Q: What chemical problem does this site pose?

A: The target, a bacterial YCII-related domain-containing protein, presents aromatic and other nonpolar side chains on helices and strands, bordered by an acidic loop. A binder has to cover the greasy surface while accommodating the charges beside it. All structures and outcomes here are computed rather than measured, with changes in binding taken from a model's assessment of each variant's interface.

Q: The binder is a nanobody, and numbering runs sequentially along each chain rather than by an antibody scheme.

The target is: MQFMLQYYYDPTTQPAEDSPEAACEFQEWMARAKAMAEAGVSVAGAPLLPPETATTIRKTRGSFTTTDGPFAETKEVLGGFDLIEVADLDAALEWARNVPGDSGTVEVRPVMNLDDLG

The starting nanobody is: QVQLVESGGGLVQAGGSLRLSCAASGSTFSSYIKGWYRQAPGKERELVAAIFKGGIIVYADSVKGRFTISRDNAKNTVYLQMNSLKPEDTAVYYCNFVPMRRIFGSGLGSGYWGKGTPVTVSS

The predicted pose of the binder on its target:
């Protein structure tokens, strides 16, 4: 079964720039990425650039507006993702609990299996 | 656009030393993390060493005490001094410049990557 893991963070509670804590977290993310690949569960994944780099297109009644930044202002912002292939939700949740850092949010969402539709 | 060129790889006997260089060309944007990665045949790419904008350094456990990362900010160049080389250090070595302070997720698809420089350590 495939699951989308979406990693959110609060930009107001980040470790200090170039702190030992931030460096350790970076190394843990790299080690986790390697572990997921070695376990054969990685389908796709990437860290995202900061939300300031986003561009939002909104279509309303056939017309488009383009704005800089993410589509909504939220306390926690999307920082990256992994698409994984695992046996079930419990397996996906184990990977979600194994995220680096003391805080943050992981949304685990099952991916629709199109074979079930047909 | 930033282009990264690695150099200094080659064939070396076990116990020997190599010094890798990574020079950036093109327009320079803020780069928060500069790092060396390696990929051995049939293995996943792994972090070897990274240096942060403020000077904090991290090393993989397998290279601590043998490898030293350093930089020349004026030349936008990062170096990897590799001492006491072992056959298990055989890999293609890549440099990577990350334009942001932190990353989340498994992929190393963000930032700027070089083409790699091969290192072979013979017994």
């Amino acid at each position: 079964m495939q699951f989308m893991l979406q990693y959110y963070y609060d930009p107001t509670t980040q470790p200090a720039e170039d702190s030992p804590e931030a460096a350790c977290e970076f190394q843990e993310w790299m080690a986790r990425a390697k572990a997921m690949a070695e376990a054969g569960v990685s389908v796709a994944g990437a860290p995202l650039l900061p939300p300031e780099t986003a561009t939002t297109i909104r279509k309303t009644r056939g017309s488009f507006t383009t704005t800089d930044g993410p589509f909504a202002e939220t306390k926690e912002v999307l920082g990256g993702f992994d698409l994984i292939e695992v046996a079930d939700l419990d397996a996906a949740l184990e990977w979600a609990r194994n995220v680096p850092g003391d805080s943050g949010t992981v949304e685990v969402r099952p991916v629709m299996n199109l074979d079930d539709l047909g | 656009q930033v282009q990264l060129v690695e150099s200094g790889g080659g064939l070396v006997q076990a116990g020997g030393s190599l010094r890798l260089s990574c020079a950036a060309s093109g327009s320079t944007f803020s780069s928060y993390i500069k790092g060396w990665y390696r990929q051995a045949p049939g293995k996943e790419r792994e972090l070897v060493a990274a240096i942060f904008k403020g000077g904090i350094i991290v090393y993989a456990d397998s290279v601590k005490g043998r490898f030293t990362i350093s930089r020349d900010n004026a030349k936008n160049t990062v170096y990897l001094q590799m001492n006491s080389l072992k056959p298990e250090d055989t890999a293609v070595y890549y440099c990577n410049f990350v334009p942001m302070r932190r990353i989340f997720g498994s992929g190393l698809g963000s930032g700027y990557w070089g083409k790699g420089t091969p290192v072979t350590v013979s017994s």

Each round edits the working design, the best so far. What happens with phenylalanine 52 to proline, tyrosine 59 to arginine and arginine 102 to isoleucine together?

A: In the binding loop CDR2, Phe52 rests against target Ala23 and Phe26, and Tyr59 makes a backbone hydrogen bond to target Gln27. In CDR3, Arg102 touches target Gln14 and Pro15 and forms a salt bridge with Glu25. Computed binding goes down sharply, and the variant cannot be placed reliably. Losing both aromatic and polar contacts may be too much, but no single edit can be blamed.

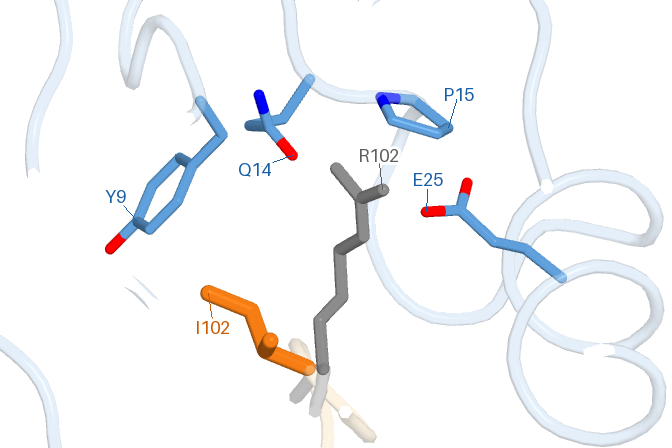
Arginine 102 to isoleucine, overlaid on the earlier pose near Gln14, Pro15 and Glu25, with the old side chain gray, the new one orange and target residues blue. The close-ups each come from a single predicted structure, whose polar contacts are dashed; the discussion ignores those that don't recur across predictions.

Q: What about tyrosine 32 to glycine?

A: This CDR1 tyrosine lies against target Glu17. Computed binding goes down. Gly32 has no consistent partner, and binder Ser106 and Leu108 lose contacts with the target's helix. Glycine's flexibility may unsettle the neighboring loops.

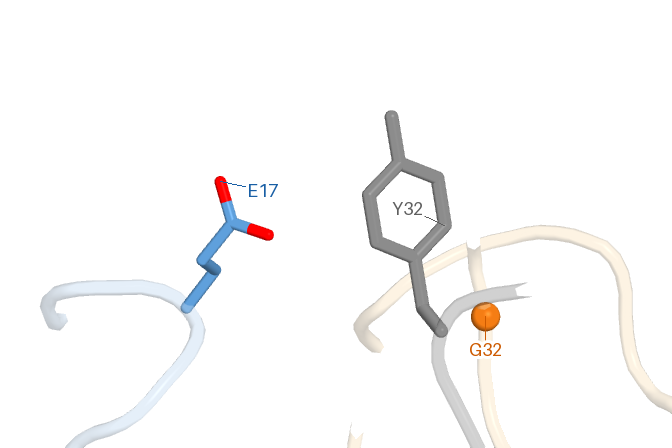
Tyrosine 32 to glycine, beside target Glu17.

Q: And isoleucine 103 to valine?

A: Ile103, in CDR3, sits among target Phe26, Met30 and Pro47. With valine, computed binding goes up, making this the working design. Val103 keeps Phe26 and Pro47 and adds a backbone hydrogen bond to target Trp29. A shorter side chain that is still nonpolar probably lets the loop settle closer.

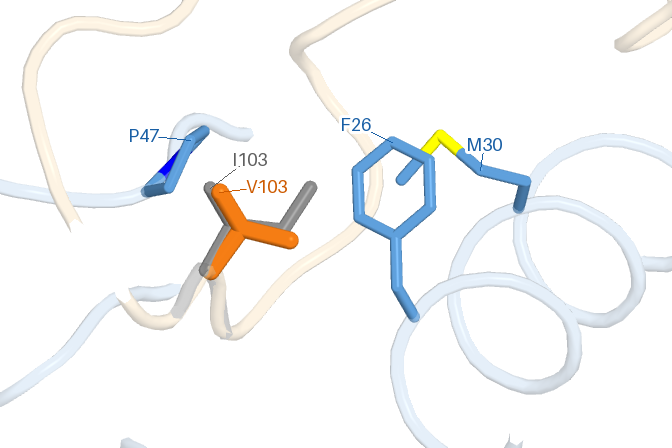
Isoleucine 103 to valine, among target Phe26, Met30 and Pro47.

Q: How do tyrosine 32 to threonine, valine 58 to isoleucine and glycine 105 to alanine fare together?

A: Tyr32 now hydrogen-bonds to target Asp18, Val58 in CDR2 contacts target Ala23 and Gln27, and Gly105 in CDR3 skims target Tyr7, Trp29, Phe81 and Asp82. Computed binding stays about level, so the edits are not kept. Thr32 has no lasting contact, Ile58 retains only Gln27, and Ala105 meets target Ala46 and Pro47. Gains and losses may cancel.

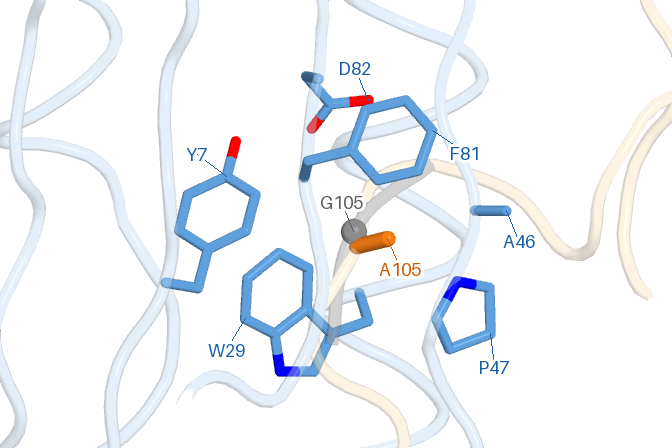
Glycine 105 to alanine, near target Trp29, Ala46, Pro47 and Asp82.

Q: What does arginine 101 to proline do?

A: Arg101, in CDR3, leans on target Glu17 and forms a salt bridge with it. Computed binding goes up, and the proline joins the working design. Pro101 still touches Glu17, without the charge pairing. Its ring may hold the loop in a useful shape, which could outweigh an exposed salt bridge.

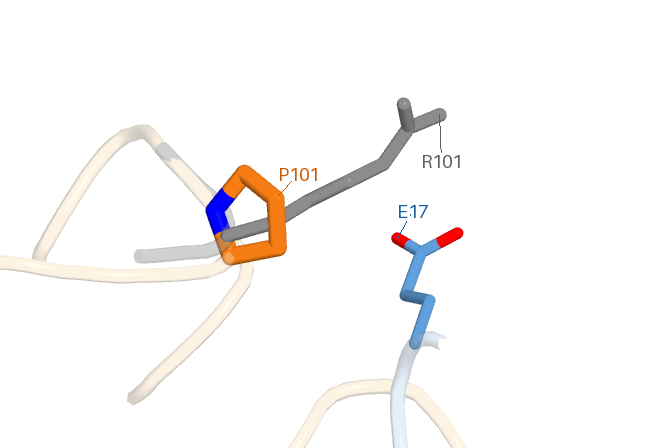
Arginine 101 to proline, beside target Glu17.

Q: And alanine 50 to valine?

A: Ala50, in CDR2, only grazes target Phe26. The edit sends computed binding far down. Val50 presses on Phe26, but binder Leu47, in the framework, loses target Phe26, Gln27 and Met30. The added bulk seems to prop the surfaces apart.

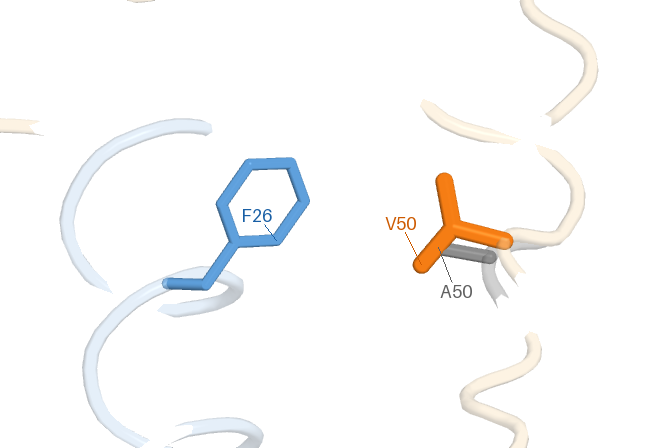
Alanine 50 to valine, beside target Phe26.

Q: What comes of lysine 53 to proline?

A: Lys53, in CDR2, makes only faint contact with target Asp18. Computed binding goes down steeply. Pro53 touches it just as faintly, while binder Glu44, Leu47 and Met100 each lose a contact. The local contacts do not explain the drop, though proline may distort this turn.

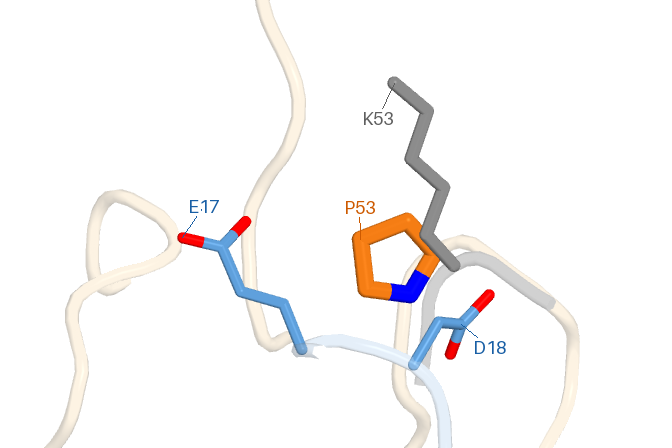
Lysine 53 to proline, near target Glu17 and Asp18.

Q: And isoleucine 33 to leucine?

A: Ile33, in CDR1, rests on target Phe26. Down goes computed binding, by a wide margin. Leu33 still reaches Phe26, but binder Glu44 and Leu47 lose target Glu38 and Gln27, respectively. Leucine branches farther from the backbone, and that shape may shift the whole fit.

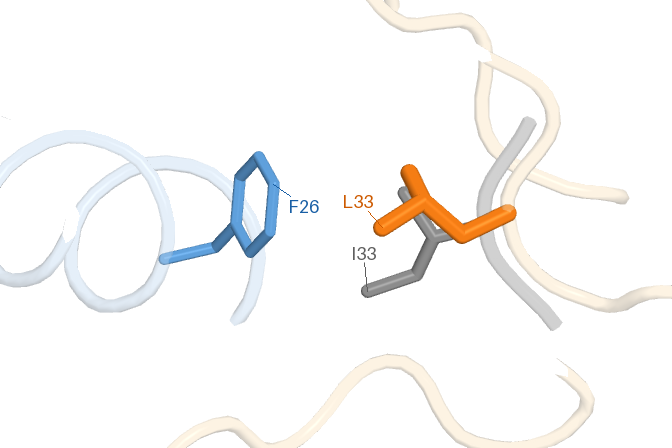
Isoleucine 33 to leucine, beside target Phe26.

Q: What about combining phenylalanine 52 to serine, glycine 54 to arginine and valine 103 to aspartate?

A: Phe52 covers target Ala23 and Phe26, Gly54 in CDR2 makes a backbone hydrogen bond to target Asp18, and Val103 contacts target Phe26, Trp29 and Pro47. Computed binding goes down drastically, with no trustworthy pose. Removing an aromatic ring and putting a charge into a greasy patch are plausible causes, but the edits cannot be separated.

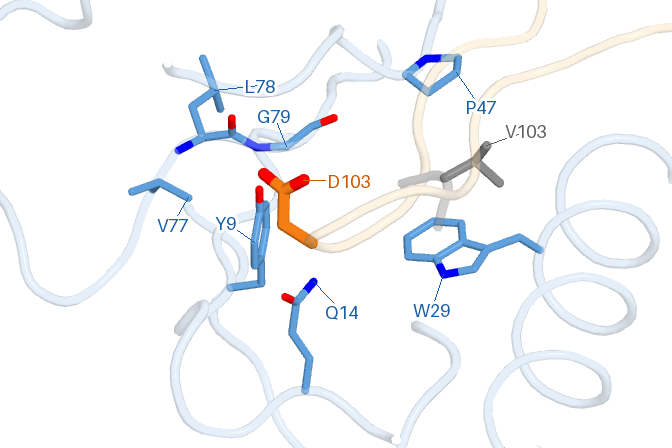
Valine 103 to aspartate, overlaid on the earlier pose near target Tyr9, Trp29 and Pro47.

Q: And valine 103 to glycine alone?

A: The valine's side chain lies against target Phe26 and Pro47, and its backbone bonds to Trp29. Computed binding goes a long way down. Gly103 keeps the hydrogen bond but loses both nonpolar contacts. The position apparently needs a side chain to fill it, with valine fitting better than isoleucine.

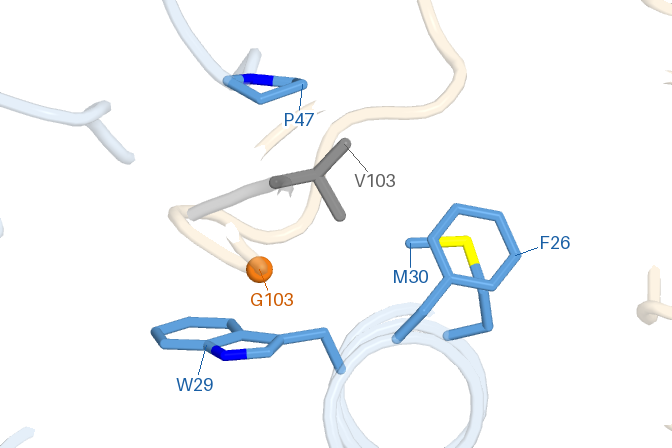
Valine 103 to glycine, among target Phe26, Trp29, Met30 and Pro47.

Q: How does proline 99 to isoleucine fare?

A: Pro99, in CDR3, brushes target Leu49. This takes computed binding down. Ile99 finds no stable contact, although binder Val103 regains target Met30. The proline probably matters for shaping the loop.

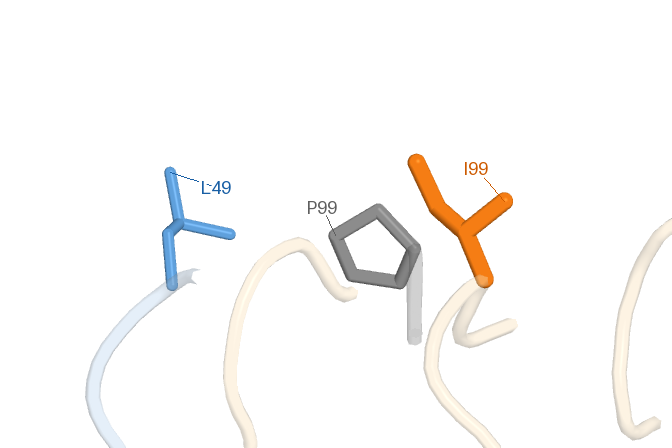
Proline 99 to isoleucine, near target Leu49.

Q: What about methionine 100 to serine, phenylalanine 104 to tyrosine and glycine 107 to alanine, all in CDR3?

A: Met100 stretches along the target from Pro47 to Pro50. Phe104 nestles against target Tyr9, Trp29 and Gly79, and Gly107 lightly touches target Ala33 and Gly45 to Pro47. Computed binding goes up, and all three edits enter the working design.

Ser100 gives up most of the methionine's contact. Tyr104 keeps the ring's partners and adds a hydrogen bond to target Gln14, while Ala107 meets target Met30 and Pro47. Binder Arg102 loses target Glu25 but gains Glu17 and a hydrogen bond to Pro15's backbone. The new hydroxyl and methyl groups both plausibly help, though neither is tested alone.

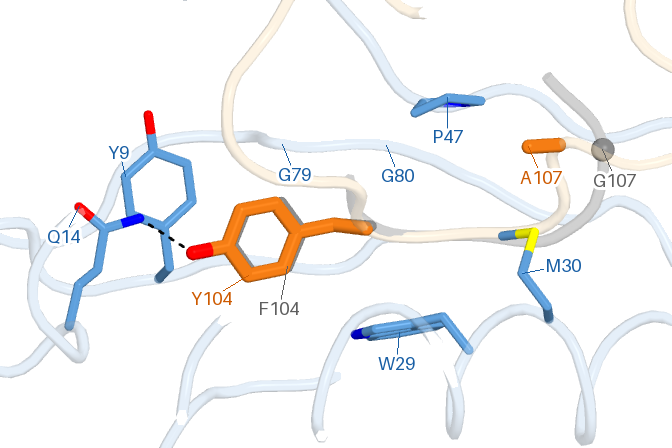
Phenylalanine 104 to tyrosine and glycine 107 to alanine, among target Tyr9, Gln14, Trp29, Met30 and Pro47.

Q: And tyrosine 32 to arginine?

A: At this point Tyr32 just grazes target Glu17. Computed binding hardly moves, so tyrosine stays. Arg32 forms salt bridges with target Glu17 and Asp18, but these may only repay the cost of displacing water from the charges.

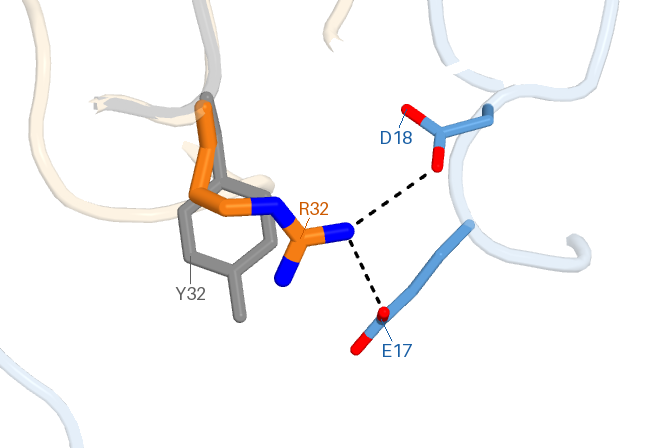
Tyrosine 32 to arginine, beside target Glu17 and Asp18.

Q: What does glycine 105 to tryptophan do?

A: Gly105 lies loosely against target Tyr7, Trp29, Met30, Phe81 and Asp82. The result is computed binding going far down. Trp105 reaches target Phe26, Trp29 and Pro47, but binder Val103 loses Phe26 and Pro47, and binder Tyr104 loses its bond to Gln14. The large ring seems to crowd out its neighbors.

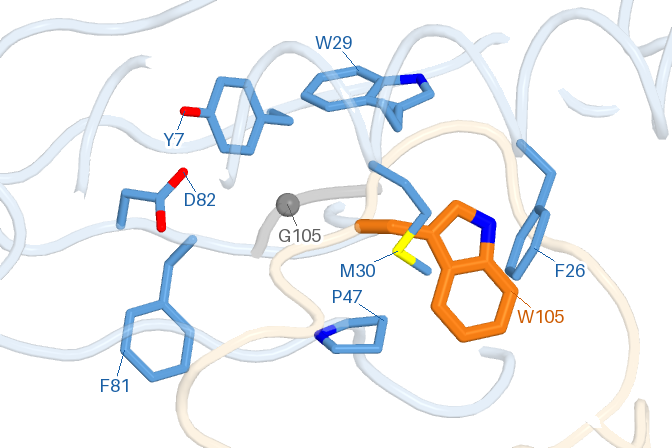
Glycine 105 to tryptophan, among target Phe26, Trp29, Pro47 and Phe81.

Q: And isoleucine 33 to valine?

A: Ile33 still rests on target Phe26. Computed binding is essentially unchanged, and isoleucine remains. Val33 keeps that contact. Unlike leucine, valine shares isoleucine's branching next to the backbone, which may be why it is tolerated.

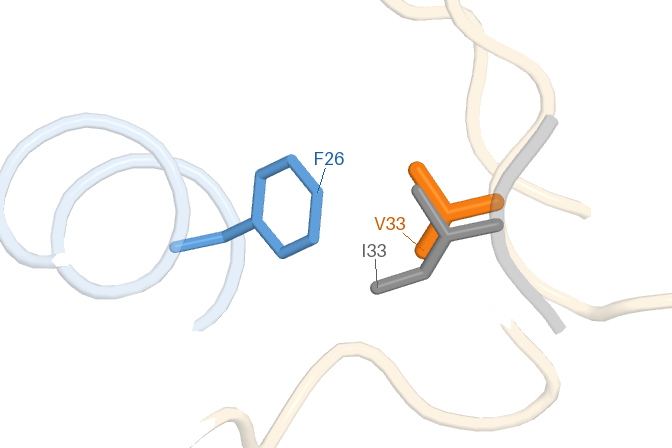
Isoleucine 33 to valine, beside target Phe26.

Q: What about valine 98 to leucine?

A: Val98, at the base of CDR3, has no regular contact with the target. Computed binding holds steady, and the edit is left out. Leu98 reaches target Phe26, but more contact with an already well-covered ring may add little.

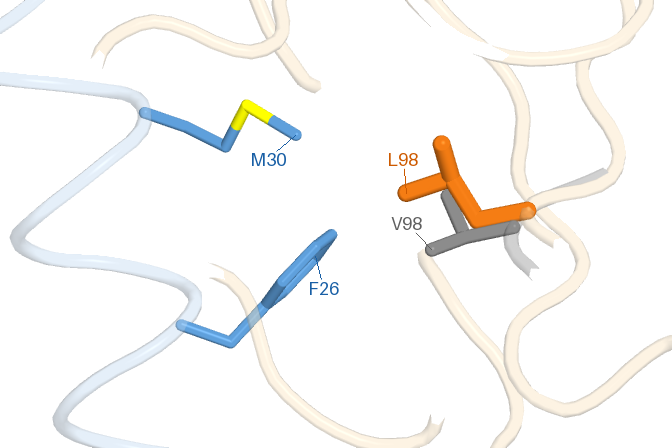
Valine 98 to leucine, near target Phe26 and Met30.

Q: Which design is best overall?

A: It is the one carrying Ser100, Pro101, Val103, Tyr104 and Ala107, all in CDR3. Its computed binding is far above the start's, and its interface is predicted with confidence.

Its sequence is: QVQLVESGGGLVQAGGSLRLSCAASGSTFSSYIKGWYRQAPGKERELVAAIFKGGIIVYADSVKGRFTISRDNAKNTVYLQMNSLKPEDTAVYYCNFVPSPRVYGSALGSGYWGKGTPVTVSS

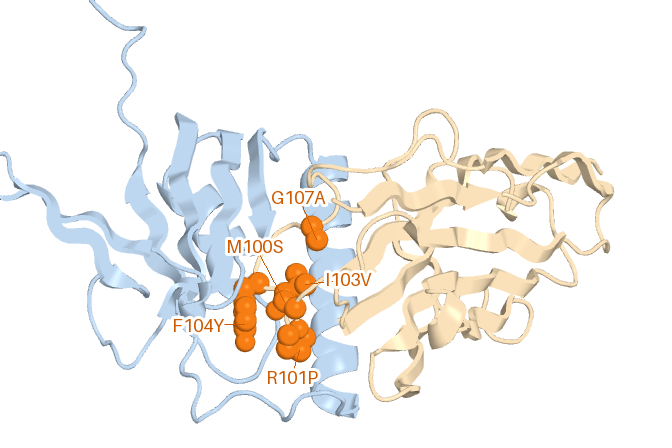
The whole final complex, with the target pale blue, the binder pale orange and side chains that differ from the start as orange spheres.

Q: What does this target want from a binder?

A: The predictions favor a close nonpolar fit around target Phe26, Met30 and Pro47. Binder Ile33, Leu47, Phe52, Val103 and Ala107 supply it, with isoleucine or valine suiting position 33 and valine preferred at 103. An aromatic ring at binder position 104 lies against target Tyr9 and Trp29, and tyrosine there also bonds to Gln14. Prolines at binder positions 99 and 101 are favored, probably for loop shape.

Around this core, the modelled interface pairs binder Arg102 with target Glu17, Glu46 with target Lys34, and Ser106 with target Asp82, though none of these is tested alone. Extra salt bridges from binder position 32 bring no predicted gain.

In the binder, the predictions argue against added bulk at 50, a large ring at 105, leucine at 33, proline at 53, and glycine at 32 or 103. They favor side chains that fill the available space without displacing their neighbors.